# Redesigning a minibinder against a BrnT family toxin

The target is a BrnT family toxin from an unclassified Massilia.

Target sequence: MLLWDENKRRQNLLSHGVDFALLEQSFGLPMQTEEDKTYAYGEQRLRSICWYYDRAVVVVWTPAGDDARIISSWKANHCETRKYLEEFSFPRSG

Starting minibinder sequence: RLLLRLRFFALKSKRLYRNFQREGRRLERRYRSADPDSEDYEWLEENYEAYQALARELERAMREAR

Every structure here is a prediction, and every binding outcome is inferred from those predictions rather than measured.

## 1. R5A, F20L and L58W

The binder's loop residue Arg5 forms a salt bridge with target Glu87. Its Phe20, in helix 1, rests on target Trp51, and its Leu58, in helix 2, on target Pro30.

The binder bearing R5A, F20L and L58W is predicted to engage the target far less tightly than the starting design, which remains the running best. No reliable pose emerges. Losing a charge pair, removing a ring or adding bulk could each be responsible.

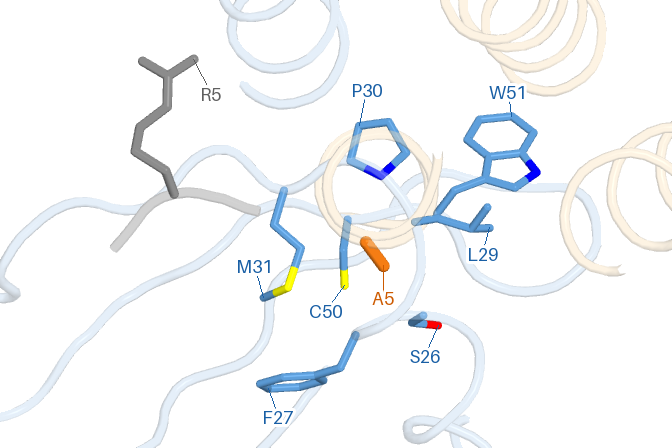
R5A overlaid on the earlier pose near target Pro30, Met31 and Trp51, with the old side chain gray, the new one orange and target residues blue. In every panel, a dashed line is a polar contact in that particular model; the description keeps to bonds found in a majority of the models.

## 2. L3F, F20I and Y51R

Binder Leu3 grazes target Thr33 and Glu34, while binder Phe20 and Tyr51 both lie against target Trp51.

For this candidate, predicted binding deteriorates sharply, and its placement is uncertain. Stripping aromatic neighbors from the tryptophan, and offering a charge in their place, plausibly spoils a hydrophobic cluster.

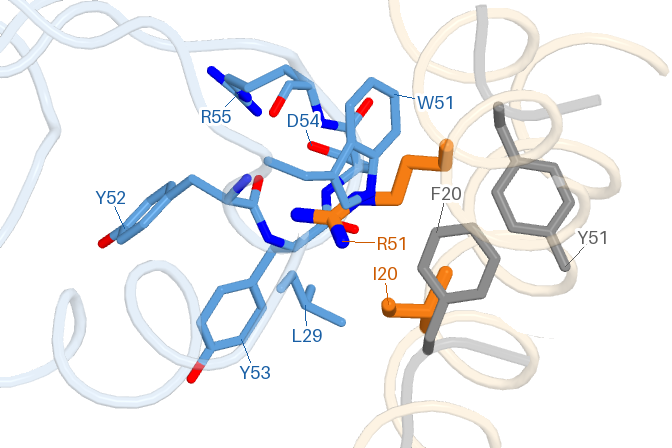
Y51R and F20I overlaid on the earlier pose, near target Leu29, Trp51 and Arg55.

## 3. N47Q

Asn47, in the binder's second helix, leans on target Arg55 and hydrogen-bonds to the backbone of target Ala56.

Predicted affinity improves with N47Q, making this the running best. Glutamine carries the same amide on a longer arm. It keeps those contacts and adds a hydrogen bond to target Thr81, which may explain the gain. Binder Glu46 also settles against that threonine.

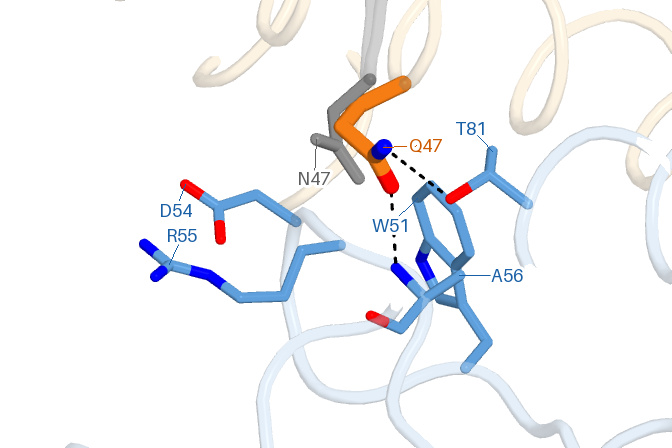
N47Q among target Arg55, Ala56 and Thr81.

## 4. E49R, Y51F and L58I

Binder Glu49 pairs with target Arg82 and touches target Leu85. Along the same helix, Tyr51 meets target Trp51 and Leu58 meets target Pro30.

Following these replacements, modelled binding is greatly reduced, and none is kept. With no dependable pose, the cause stays open: the candidate reverses a charge, deletes a hydroxyl and moves a side-chain branch all at once.

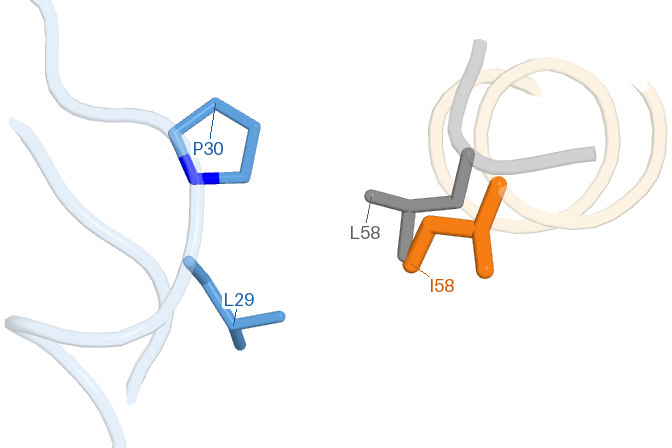
L58I beside target Leu29 and Pro30.

## 5. L27D, A50L and E57R

The binder's Leu27 covers target Trp51 and Asp54, its Ala50 also touches that tryptophan, and its Glu57 lies against target Phe88.

This set is predicted to underperform the running best by a wide margin. There are no trustworthy contacts to inspect, but Asp27 would put a negative charge beside the target's aspartate, and Leu50 might crowd the tryptophan.

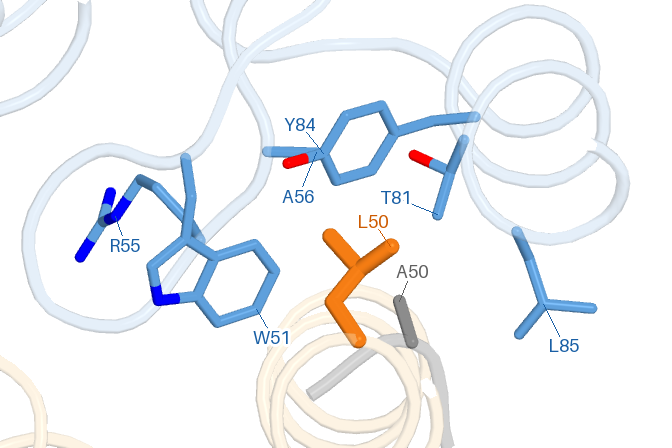
A50L overlaid on the earlier pose, near target Trp51, Tyr84 and Leu85.

## 6. L3F, K12P and E23D

In the binder's loop, Leu3 brushes target Glu87 and Lys12 has no consistent partner. In helix 1, Glu23 rests on target Tyr53.

The binder bearing these replacements is expected to engage the target more tightly than the running best, and all three carry forward. Phe3 makes no lasting contact, Pro12 skims target Gly28 and Leu29, and Asp23 stays on the tyrosine. These contacts explain little, though proline may help by stiffening the loop.

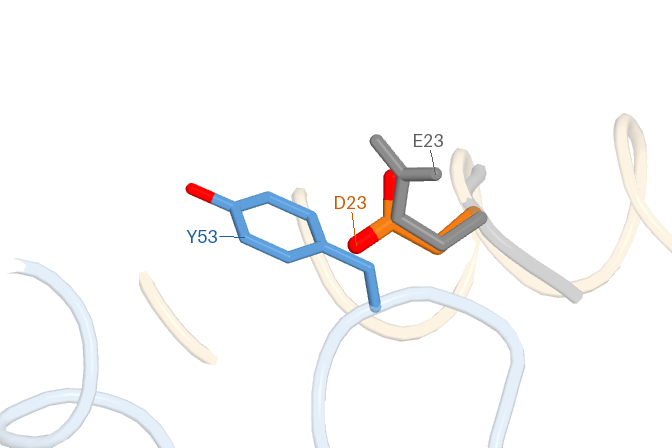
E23D next to target Tyr53.

## 7. Q47N and E57F

Binder Gln47 contacts target Arg55 and the Ala56 backbone, while binder Glu57 sits on target Phe88.

For this candidate, computed binding improves, and it becomes the running best. The restored Asn47 keeps the backbone hydrogen bond, Phe57 spans target Pro30 and Phe88, and binder Pro12 now presses on target Leu29. A ring probably suits that nonpolar patch better than a carboxylate, although its effect is not isolated.

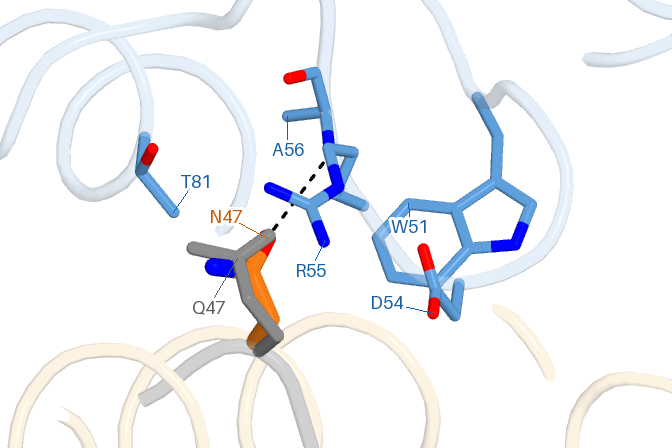
Q47N among target Arg55, Ala56 and Thr81.

## 8. L54A and L58G

Binder Leu54 nestles among target Pro30, Trp51, Tyr84 and Phe88. One helical turn away, Leu58 shares that proline.

Predicted affinity declines steeply from the running best, with no convincing pose. Trimming both leucines likely hollows out the hydrophobic interface, and glycine may also loosen the helix.

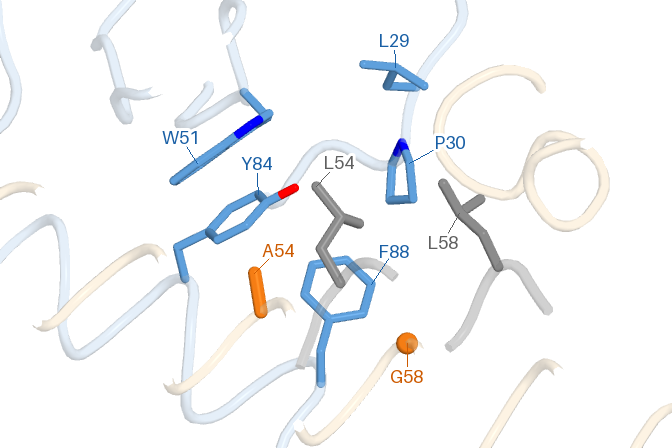
L54A and L58G facing target Pro30, Trp51, Tyr84 and Phe88.

## 9. L27V and E46D

Binder Leu27 touches target Trp51 and Asp54. Binder Glu46 hydrogen-bonds to target His78 and lies along target Thr81 and Arg82.

Following these shortening replacements, predicted binding is reduced. Val27 no longer reaches the tryptophan, and binder Phe20 loses target Leu29. Asp46 keeps the histidine bond and gains a salt bridge to Arg82, but gives up its packing. Binder Asn47 adds a bond to the target's Asp54 backbone, yet lost packing seems to outweigh the polar gains.

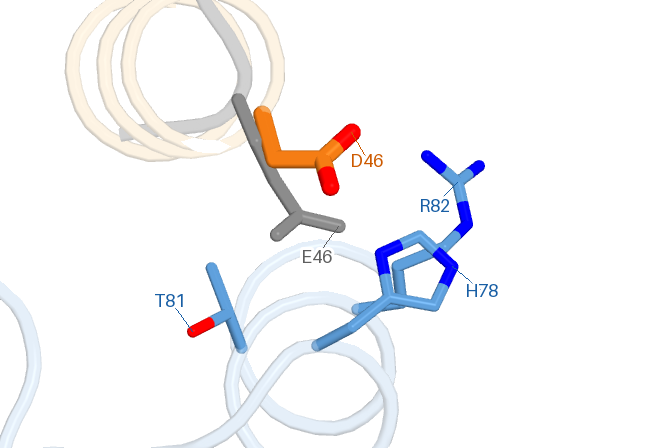
E46D near target His78, Thr81 and Arg82.

## 10. L27I, E46H and L58M

Again binder Leu27 starts on target Trp51 and Asp54, and binder Glu46 on target His78, Thr81 and Arg82. Binder Leu58 contacts target Pro30.

In the predictions, this set falls far short of the running best. Ile27 and Met58 retain their partners, but His46 only grazes the target, losing the hydrogen bond to His78. Binder Asn47 loses its bond to target Ala56, and binder Pro12 and Phe20 leave target Leu29. Those broken hydrogen bonds may account for part of the drop.

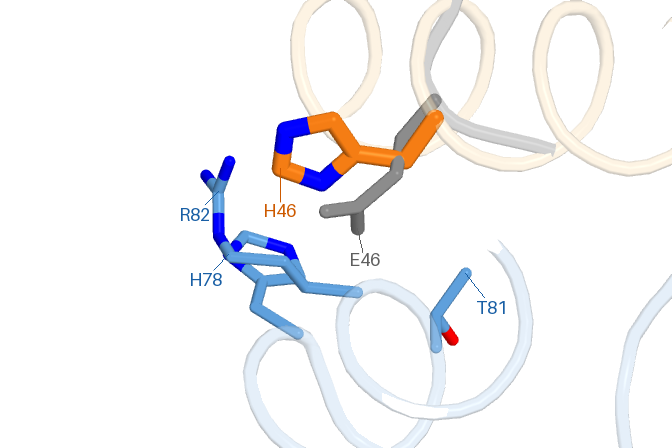
E46H near target His78, Thr81 and Arg82.

## 11. L6Q, R30Y and F57N

Binder Leu6 and Phe57 both cover target Pro30 and Phe88. Binder Arg30 forms a salt bridge with target Asp54, close to the like-charged target Arg55.

The binder bearing these replacements is modelled to engage far less tightly than the running best, and its pose moves. Gln6 just brushes target Thr33, Tyr30 finds no stable partner, and Asn57 meets target Phe90 and bonds to the Phe88 backbone. Losing both hydrophobic cover and the salt bridge is a likely cause.

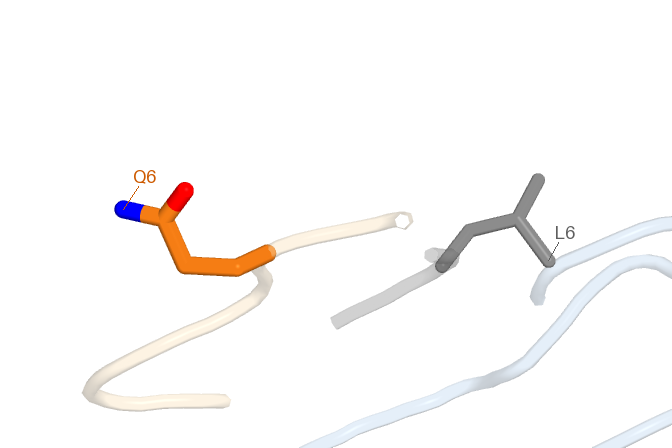
L6Q, with the old binder overlaid on the new pose and no target residue near enough to draw.

## 12. L11H, A53Q and L58V

The binder's Leu11 has no regular target contact, its Ala53 lightly touches target Leu85, Phe88 and Ser89, and its Leu58 rests on target Pro30.

For this candidate, predicted binding is about unchanged, so the running best stays. His11 remains unengaged, Val58 holds the proline, and Gln53 hydrogen-bonds to target Ser89 and the Leu85 backbone. Packing lost by binder Leu27 and Glu46 may cancel the gains.

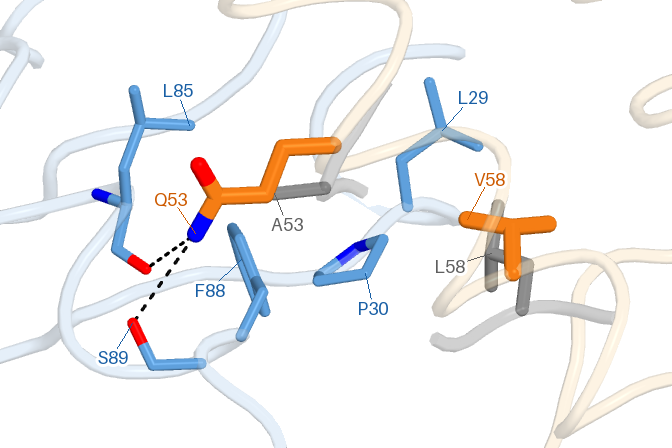
A53Q and L58V with target Pro30, Leu85, Phe88 and Ser89.

## 13. P12K and F20I

Binder Pro12 sits on target Leu29, and binder Phe20 bridges that leucine and target Trp51.

Computed affinity falls far below that of the running best. Lys12 lets go of the target, Ile20 keeps only the leucine, and the binder shifts, separating its Leu54 from target Tyr84. Every candidate lacking Phe20 has fared badly, suggesting that its ring helps seat the binder, though other replacements always came along.

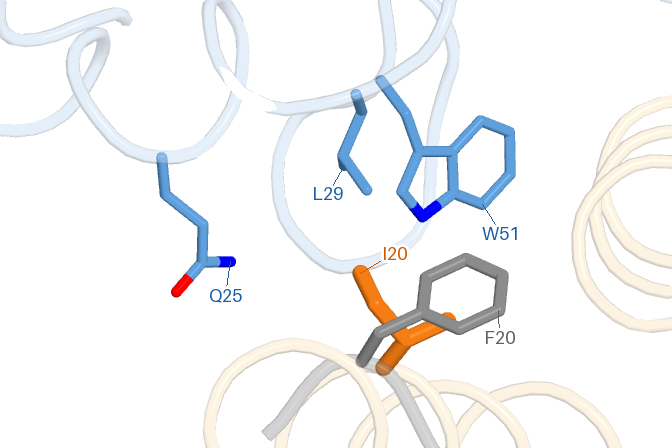
F20I near target Gln25, Leu29 and Trp51.

## 14. R5M

In the running best, binder Arg5 lies against target Thr33, and their backbones share a hydrogen bond.

Following R5M, modelled binding is essentially unaltered, and the replacement is not kept. Met5 makes only glancing contact with the threonine, while binder Phe9 gains target Pro30 and binder Ala50 gains target Trp51. The arginine's contacts appear dispensable or easily offset.

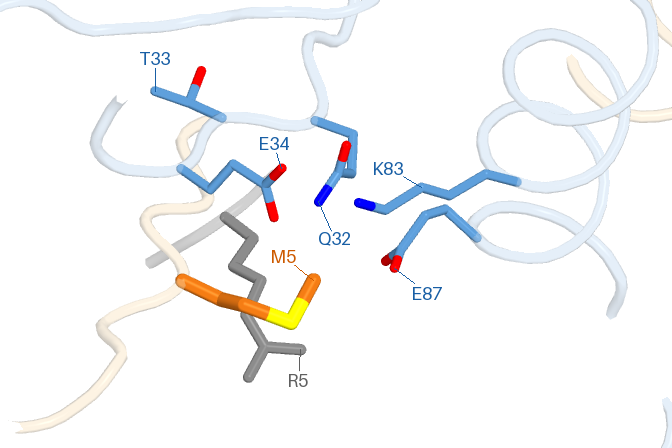
R5M near target Thr33, Glu34 and Glu87.

## 15. E49R, A50V and L58I

Binder Glu49 pairs with target Arg82 and touches target Leu85. Binder Ala50 scarcely reaches target Trp51, Thr81 and Leu85, and binder Leu58 meets target Pro30.

This set is predicted to outperform the running best and takes its place. Arg49 gives up the salt bridge but keeps the leucine, Ile58 stays on the proline, and Val50 fits against target Trp51, Tyr84 and Leu85. Binder Asn47 also gains the tryptophan. Valine plausibly fills space that alanine left empty.

E49R and L58I also appeared in candidate 4, which casts suspicion on Y51F there, although the surrounding sequence has since changed.

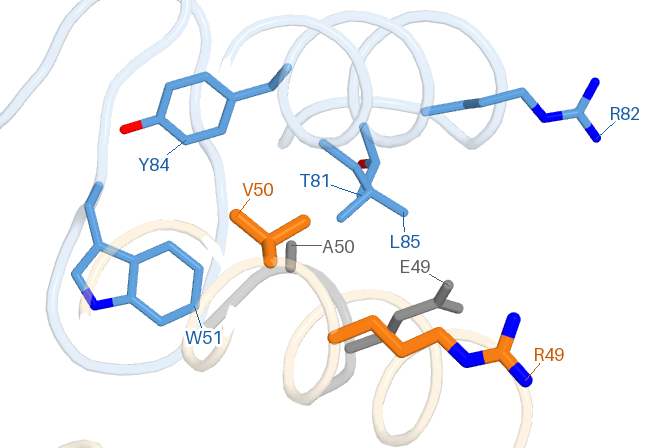
A50V and E49R with target Trp51, Arg82, Tyr84 and Leu85.

## 16. R7Y and L54F

The binder's loop residue Arg7 skims target Met31, while its Leu54 sits among target Pro30, Trp51, Tyr84 and Phe88.

For this candidate, expected binding deteriorates severely. Tyr7 remains peripheral, and Phe54 keeps the aromatic partners but trades target Pro30 for Cys50. Binder Phe9 also loses the proline, and binder Asn47 the tryptophan. The larger, flat ring at position 54 may wedge the surfaces apart.

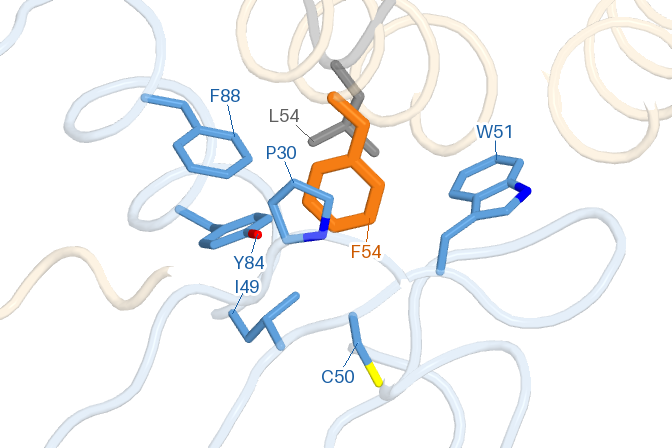
L54F among target Pro30, Cys50, Trp51, Tyr84 and Phe88.

## 17. R5M and N47Q

Binder Arg5 now only brushes target Thr33. Binder Asn47 touches target Trp51 and Arg55 and bonds to the Ala56 backbone.

Predicted affinity shows no real departure from the running best, which is retained. Met5 has no steady partner, and Gln47 keeps the arginine and the backbone bond but loses the tryptophan. The bond to target Thr81 seen in candidate 3 does not appear, so glutamine's advantage seems to depend on its surroundings.

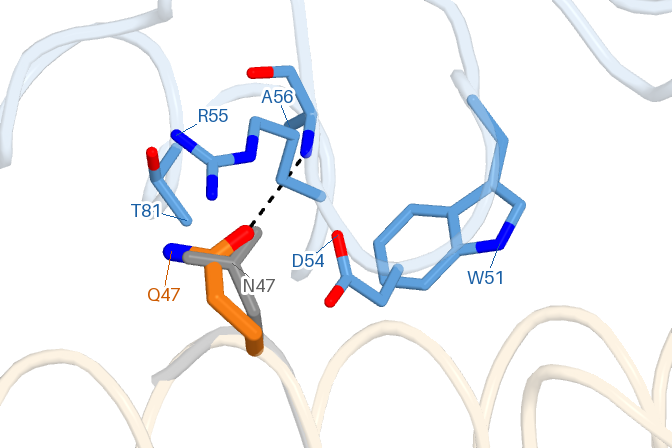
N47Q among target Trp51, Arg55, Ala56 and Thr81.

## 18. L4K, R5T and D23V

The binder's Leu4 lies on target Glu34, its Arg5 grazes target Thr33, and its Asp23 rests on target Tyr53.

Following these replacements, predicted binding is reduced. Lys4 leaves the glutamate despite their opposite charges, Thr5 makes only faint contacts, and Val23 touches target Tyr53 and Asp54. Binder Phe8 takes over from Phe9 on target Pro30, so a rearranged loop may contribute.

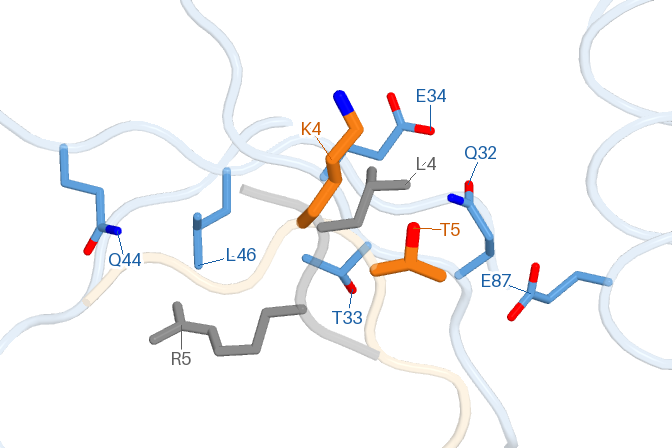
R5T and L4K near target Gln32, Thr33, Glu34 and Glu87.

## The final design

Candidate 15 is the best overall. It carries L3F, K12P, E23D, E49R, A50V, E57F and L58I, with position 47 back at asparagine. Its interface is confidently modelled, and it is predicted to bind far better than the starting design.

Final sequence: RLFLRLRFFALPSKRLYRNFQRDGRRLERRYRSADPDSEDYEWLEENYRVYQALARFIERAMREAR

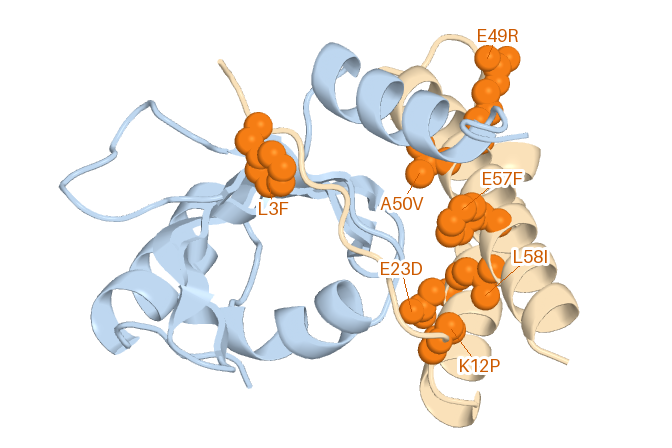
The whole final complex, with the target pale blue, the binder pale orange and side chains that differ from the start as orange spheres.

## What this target wants from a binder

The predictions favor closely fitted hydrophobic cover over target Leu29, Pro30, Trp51, Tyr84, Leu85 and Phe88. The binder supplies it with rings at Phe20, Tyr51 and Phe57, leucines at 16, 27 and 54, a compact valine at 50 and a loop proline at 12. Position 58 accepts leucine, isoleucine or valine.

Around that patch, the favored designs keep a few polar anchors: binder Arg30 against target Asp54, binder Glu46 against target His78, and an amide side chain at binder position 47 bonded to the target's Ala56 backbone. The original salt bridges from binder positions 5 and 49 appear optional.

The predictions disfavor removing the ring at binder position 20, shrinking or enlarging Leu54, replacing Leu27 or Tyr51, and trading packing for extra polar contacts. Most replacements came in groups, so the overall pattern is firmer than the verdict on any single residue.